# A nanobody against N-acetylglutamate synthase

The starting design is a 126-residue nanobody that rests mainly through its CDR2 and CDR3 loops on strands and loops of its target, N-acetylglutamate synthase from Flavobacteriaceae (possibly just one domain of it).

Target: MSKNSEVSSSAVFGYKQEGSIITCAYRDSSIISGHLIGLVENDGSINMRYHQINANGELMTGICNSTPEIMLNGKIRLHEKWQWTSGNLSKGTSVLEEI

Starting design: QVQLVESGGGLVQAGDSLRLSCAASGRISDIFAVAWFRQAPGKEREFVAAIFWGSDITYYADSVRGRFTISKDNAKNTVNLRMNSLKSEDTAIYYCAARKFRLSGALNDERNYDYWGQGTQVTVSS

In silico complex, binder last:
């Protein structure tokens, strides 16, 4: 239920970018170690794959697709649809906002 | 690297319409978004409008919303700004700017734009 909600909004903005390719290594209190790779599409959407070791020591993998929205202050908000490809294969959504 | 060239500026009367164009060339695959900024005499440069290069997502400053329309012509690699109901306070040098993709950085902040044109003058007389 809370798989991608384990990632704080600030963790996403530590990405590295080469052209359309985005990578990010991340961690927080719920994630011992995580990594994603993604492709930025022409419309600003991002197609991502991720894998992480959670606080329970479980290796989890998933897919995530995000779409951008421009907030009233001009900053970008990402609407994410994610699905685990390991474990119970559950799906969910999340929203990431630039702080 | 990306080159941007603005055109379409000129002298018009209040209430008139004008269309600006921004032609992009070079490594245009780097472009994520294109924006127009403007600078009136004695004032700071201010945001006008932005459009995503690969979609129809647009964003407008409050002062121009409903009067200006930003659009793109993919066949010509151009971004257009149609300015209707022009007012004397719209008098400014209009700059085209383009930015690479970044997860952060507000679209209305000029510091987040990587490539800039030389500008085109718009003068609205009353």
């Amino acid at each position: 239920m809370s798989k991608n909600s384990e990632v704080s909004s600030s963790a996403v903005f530590g990405y590295k970018q080469e052209g359309s390719i985005i990578t990010c290594a991340y961690r927080d209190s719920s994630i011992i170690s995580g990594h994603l790779i993604g492709l930025v599409e022409n419309d600003g959407s991002i197609n991502m794959r991720y894998h992480q070791i959670n606080a329970n020591g479980e290796l989890m993998t998933g897919i995530c697709n995000s779409t951008p929205e421009i907030m009233l202050n001009g900053k970008i908000r990402l609407h994410e649809k994610w699905q685990w490809t390991s474990g119970n294969l559950s799906k969910g959504t999340s929203v990431l906002e630039e702080i | 690297q990306v080159q941007l060239v603005e055109s379409g500026g000129g002298l018009v009367q209040a209430g008139d319409s004008l269309r600006l164009s921004c032609a992009a060339s070079g490594r245009i695959s780097d472009i994520f978004a294109v924006a127009w900024f403007r600078q009136a005499p004695g004032k700071e440069r201010e945001f006008v409008a932005a459009i995503f290069w690969g979609s129809d997502i647009t964003y407008y400053a409050d002062s121009v919303r409903g009067r200006f329309t930003i659009s793109k012509d993919n066949a010509k690699n151009t971004v257009n700004l149609r300015m209707n109901s022009l007012k004397s306070e719209d008098t400014a040098i209009y700059y085209c700017a383009a930015r690479k993709f970044r997860l952060s950085g507000a679209l209305n902040d000029e510091r987040n734009y990587d490539y800039w044109g030389q500008g085109t003058q718009v003068t609205v007389s009353s």

Numbering is sequential along each chain, without an antibody scheme. CDR2 sits on target D43 and residues from P68 to G74. CDR3 covers target Y15, I22, V40 and I46 and makes hydrogen bonds, mostly through its backbone, while F32 in CDR1 meets target G44 and I76.

Nothing here is measured: the structures and all effects on binding are a model's predictions. Each mutant carries one swap in the binder and is compared with the baseline, the best design so far.

## Y59 and the middle of CDR3

Binder Y59 lies against target I70, L72 and G74 and hydrogen-bonds to the backbone of the last two. What does Y59N do? It is predicted to diminish binding, and the mutant cannot be placed reliably. Asparagine is probably too short to replace the ring and its hydroxyl.

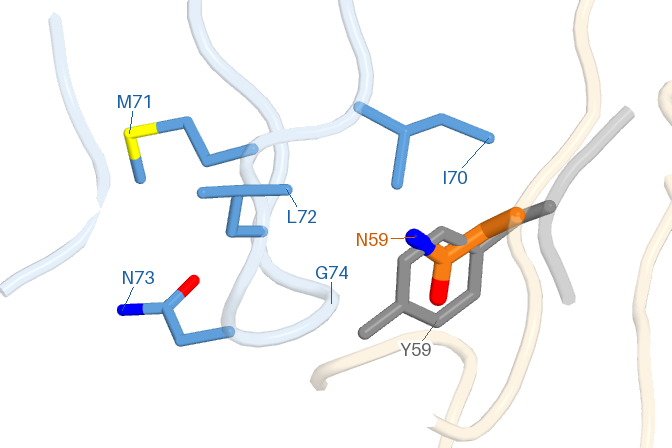
Y59N beside target I70, L72 and G74, with the old side chain gray, the new one orange and target residues blue. In every panel, a dashed line is a polar contact in that particular model; a bond that most other predictions lack is treated as absent in the text.

Can the longer side chain of Y59K take over tyrosine's contacts with target I70, L72 and G74? Computed binding goes down, with no dependable pose. Lysine has reach, but may lack the flat, rigid surface this spot needs.

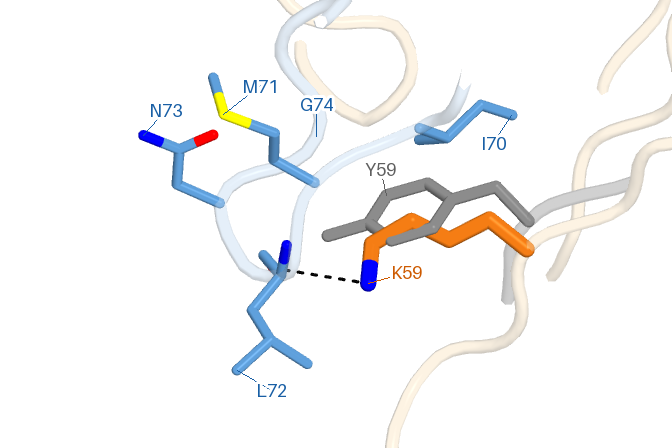
Y59K near target I70, L72 and G74.

Binder L103 leans on target Y15, so what happens when L103I moves the side chain's branch point? Predicted binding is about the same, and leucine stays. Isoleucine keeps target Y15 and adds L78, which suggests some freedom of hydrophobic shape here.

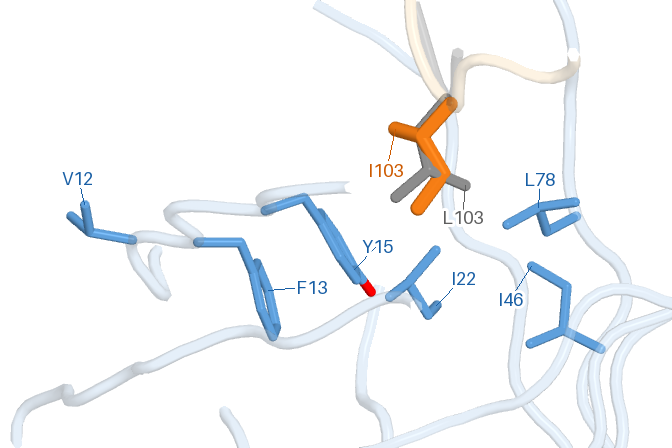
L103I among target Y15, I22, I46 and L78.

The backbone of binder G105 hydrogen-bonds to target E98. How does G105A fare? It is a far poorer predicted binder, and its placement is uncertain. There may be no room for a methyl group, or the loop may need backbone angles that suit only glycine.

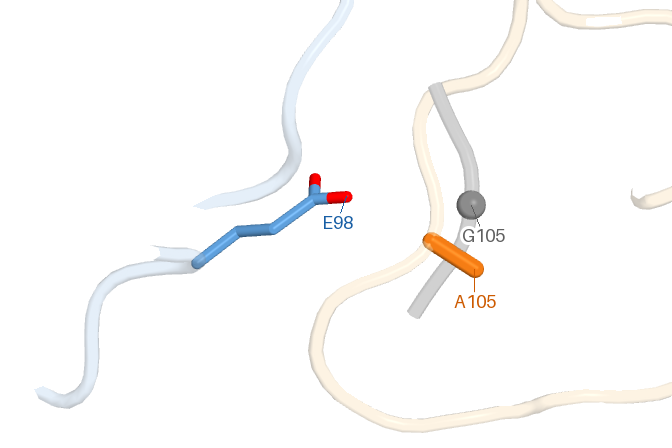
G105A next to target E98.

What about S104G, which removes a side chain that touches target E98? The predicted effect is negative, and no clear pose emerges. Losing that contact or loosening the loop could be responsible.

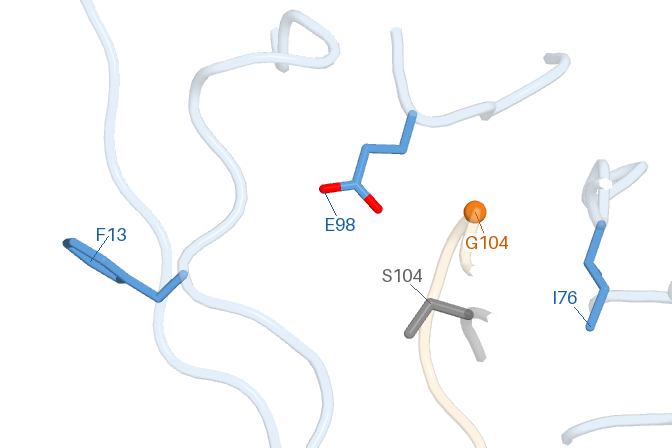
S104G with target F13, I76 and E98.

Y59Q offers a longer amide than asparagine where tyrosine meets target I70, L72 and G74. How does it compare with the baseline? It is computed to be unfavorable, again without a reliable pose. Polar groups alone seem unable to replace the ring, and the starting design remains the baseline.

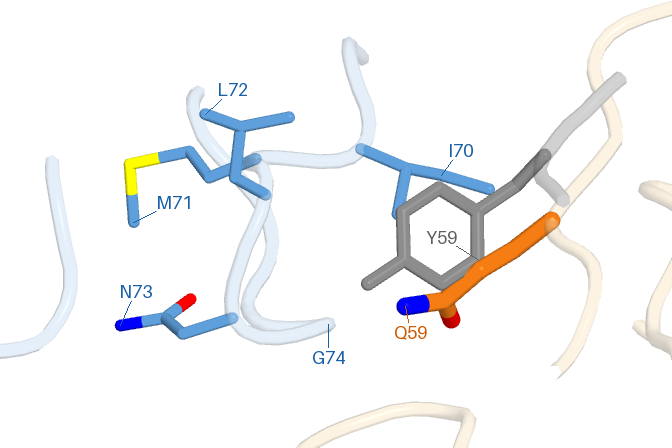
Y59Q alongside target I70, L72 and G74.

## CDR2 around target I70

Binder I57 rests on target I70. What comes of swapping in its isomer, I57L? This is predicted to boost binding and becomes the baseline. Leucine touches target P68 instead, while binder F101 loses target I46 and binder A106 loses target K75. These contacts do not readily explain the gain.

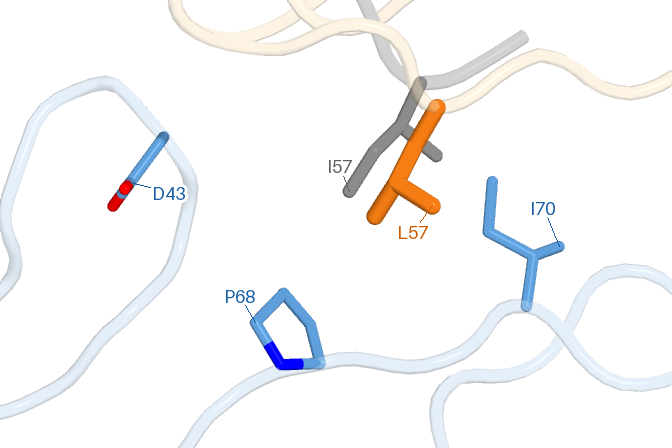
I57L near target D43, P68 and I70.

What if Y59P puts proline in place of the ring lying on target I70, L72 and G74? Computed binding goes down sharply, leaving no trustworthy pose. Proline cannot make tyrosine's hydrogen bonds and may also distort the binder's backbone.

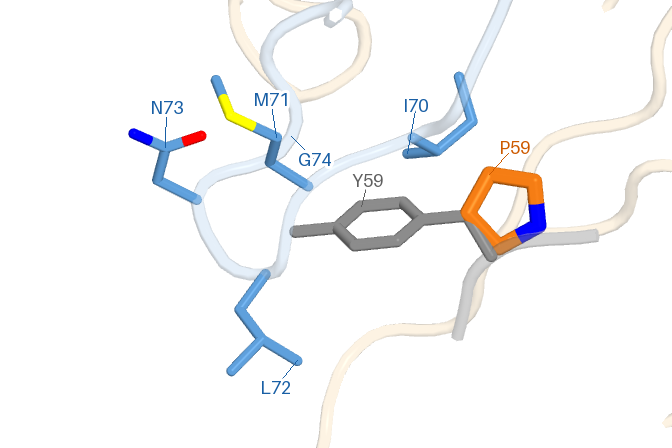
Y59P beside target I70, L72 and G74.

## CDR3 across the target's strands

Binder F101 touches target Q17 and V40, and its backbone hydrogen-bonds to Q17. Does the added hydroxyl of F101Y matter? The predicted effect is neutral, so phenylalanine stays. Tyrosine keeps the hydrogen bond and the V40 contact, and its hydroxyl appears to find no partner.

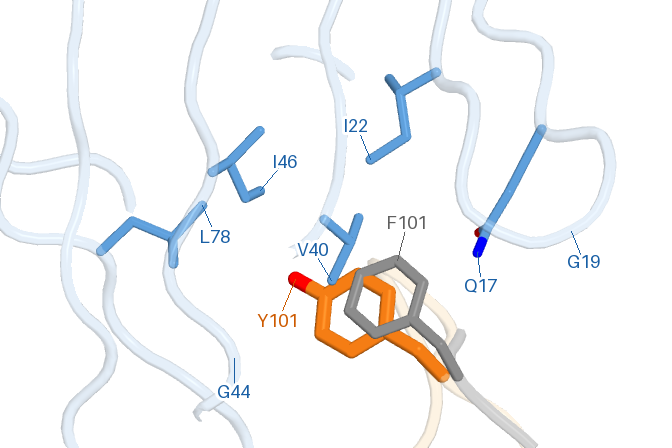
F101Y with target Q17, G19 and V40.

Binder A106 sits against target G74. What does A106D bring? It is computed to be strongly unfavorable, and the binding pose is unresolved. A larger, charged group is probably hard to accommodate so close to the target's backbone.

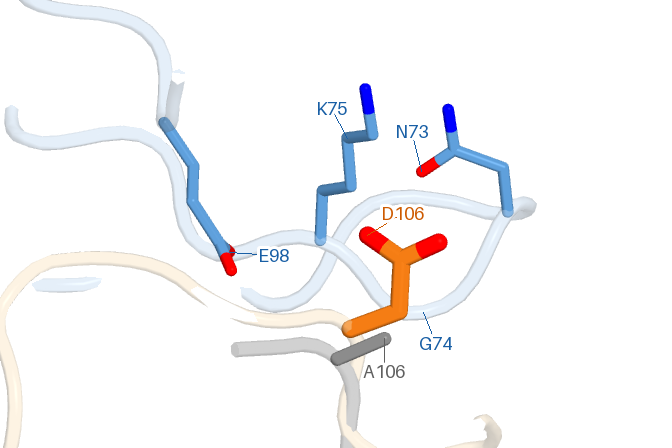
A106D near target G74, K75 and E98.

Binder R102 only grazes target Q17. What happens with R102L? The mutant is a better predicted binder and is carried forward. Leucine settles against target V40, G44, I46 and I76, likely burying a hydrophobic patch that suits charged arginine poorly. Its neighbors adjust: binder F101 gives up target V40 and its hydrogen bond to Q17, binder L57 leaves target P68, and binder A106 regains target K75.

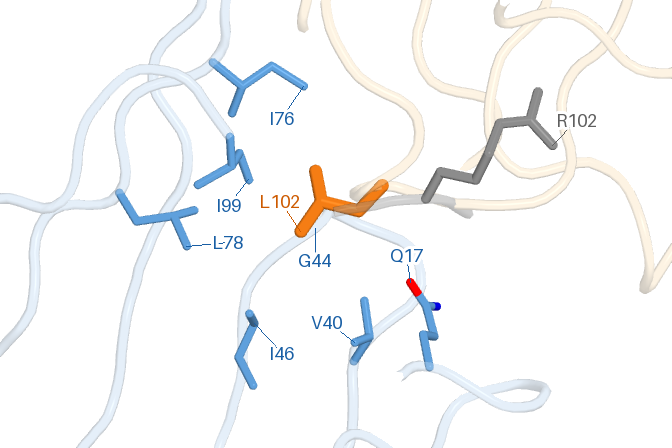
R102L among target Q17, V40, G44, I46 and I76.

Binder L103 now touches target Y15 and I22. How does the bulkier L103F do? Computed binding hardly moves, and the swap is not kept. The ring adds target I46 and L78, and binder G105 regains its hydrogen bond to target E98, among other shifts. More contacts need not mean better predicted binding.

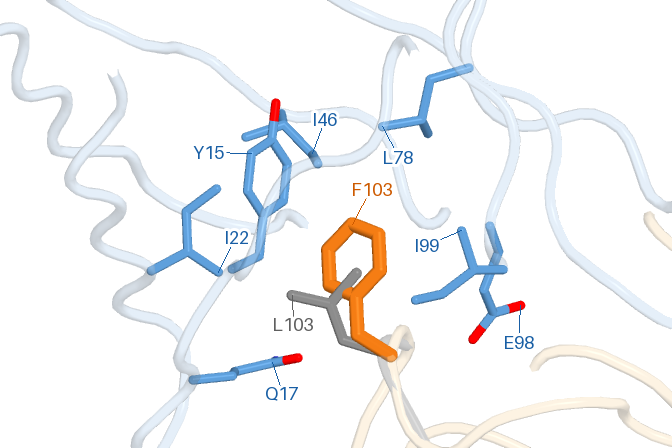
L103F amid target Y15, I22, I46 and L78.

Binder L107 lies on target I70 and shares a backbone hydrogen bond with target G74. What does a ring do here, in L107F? Computed binding goes up, giving a new baseline. Phenylalanine keeps both interactions and reaches target I76, while binder F52 picks up target D43. Spanning the two isoleucines plausibly buries more nonpolar surface.

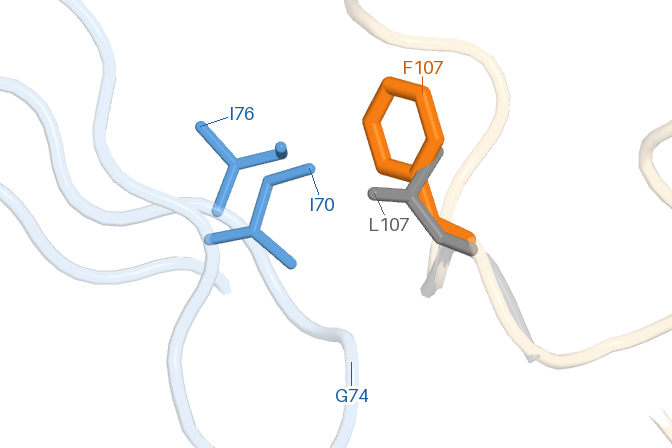
L107F with target I70, G74 and I76.

## CDR2 and the start of CDR3

Binder F52 contacts target D43, P68 and I70. What follows from F52L? The predicted effect is strongly negative. Leucine merely brushes D43 and I70 and misses P68, so the ring's breadth seems necessary to bridge them.

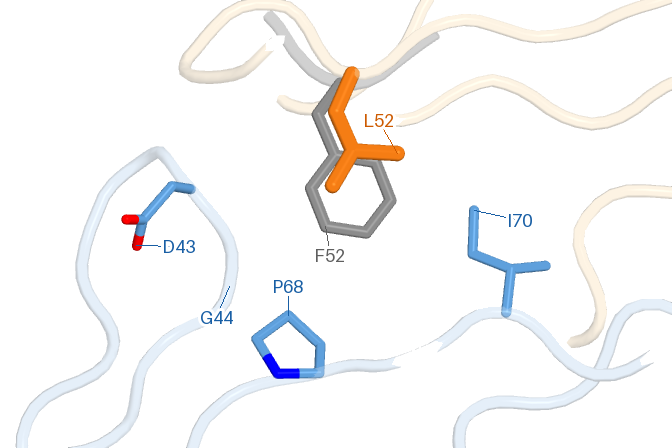
F52L beside target D43, P68 and I70.

In this baseline, binder L102 rests on target V40, G44 and I46. How does the polar swap L102Q fare? It is predicted to diminish binding greatly. Glutamine only skims target Q17 and I76, and the binder shifts, restoring contacts from its F101 and A106 to target Q17 and G74. These apparently cannot make up for uncovering the hydrophobic patch.

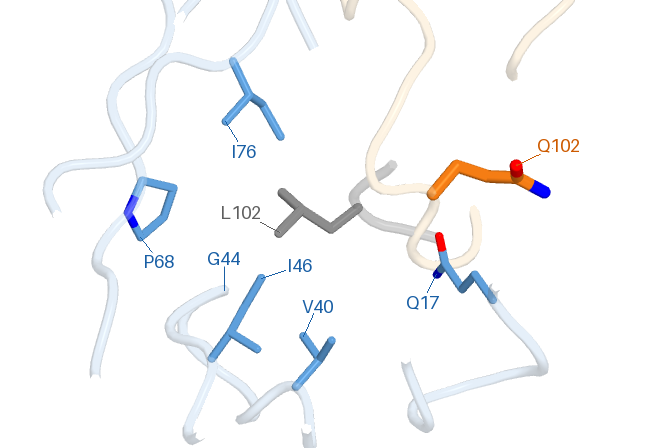
L102Q among target Q17, V40, I46 and I76.

Binder F101 now lies against target Q17 and G19. What does the smaller side chain of F101L do? It is computed to be favorable and joins the baseline. Leucine touches the same residues, while binder G105 recovers its hydrogen bond to target E98 and binder A106 meets target G74. With binder L102 on the patch, less bulk next door may let the loop seat better.

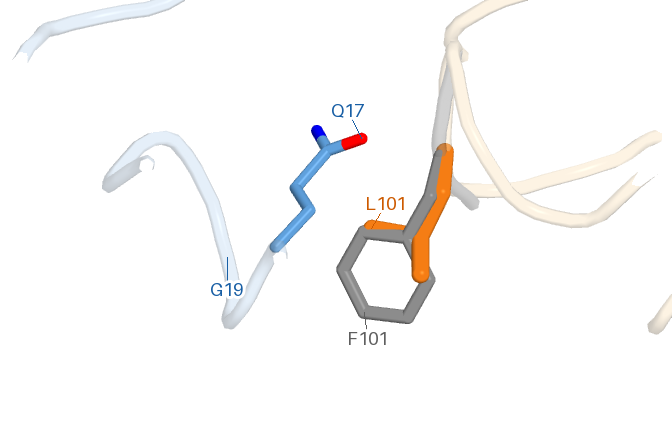
F101L next to target Q17 and G19.

Binder L57 now touches target I70. What happens if L57I restores the original residue? Predicted binding is essentially unchanged, so leucine stays. Isoleucine also touches I70, though binder F52 loses target D43. Leucine's earlier advantage seems to depend on the rest of the interface.

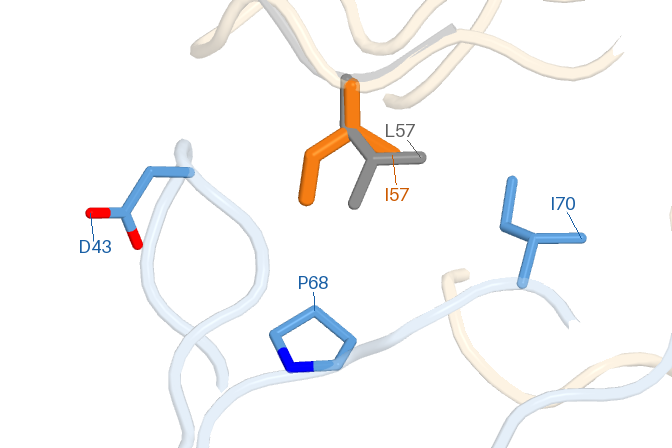
L57I near target D43, P68 and I70.

## The whole interface

The best design carries I57L, F101L, R102L and L107F. It is a far better predicted binder than the start, and its interface is modelled with confidence.

Final design: QVQLVESGGGLVQAGDSLRLSCAASGRISDIFAVAWFRQAPGKEREFVAAIFWGSDLTYYADSVRGRFTISKDNAKNTVNLRMNSLKSEDTAIYYCAARKLLLSGAFNDERNYDYWGQGTQVTVSS

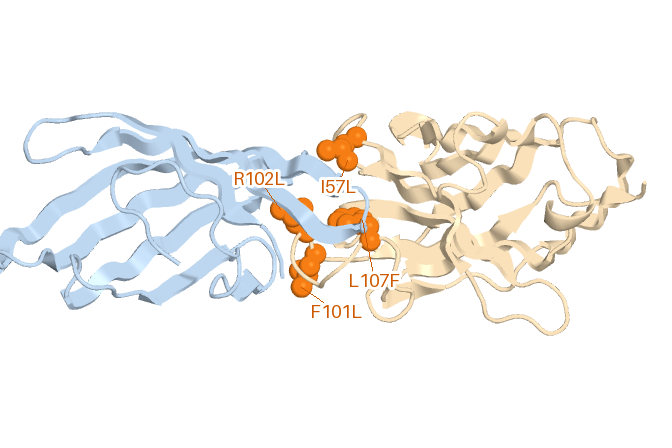
The final complex, with the target pale blue, the binder pale orange and side chains that differ from the start as orange spheres.

The predictions favor hydrophobic cover for the target's strands: leucine at binder position 102 on target V40, I46 and I76, and phenylalanine at 107 across target I70 and I76. In CDR2 they favor keeping two aromatic residues, F52 over target D43, P68 and I70, and Y59, which also hydrogen-bonds to the target's backbone.

The middle of CDR3 does best with its small residues, S104, G105 and A106, close to target E98 and G74. Once binder L102 is present, leucine is preferred to phenylalanine at 101. Binder position 103 accepts each hydrophobic side chain tried, and 57 takes leucine or isoleucine in the final setting.

The swaps to avoid in the binder, by these predictions, are a polar or charged residue at 102, a smaller one at 52, an amide, lysine or proline at 59, glycine at 104, even a methyl at 105, and aspartate at 106.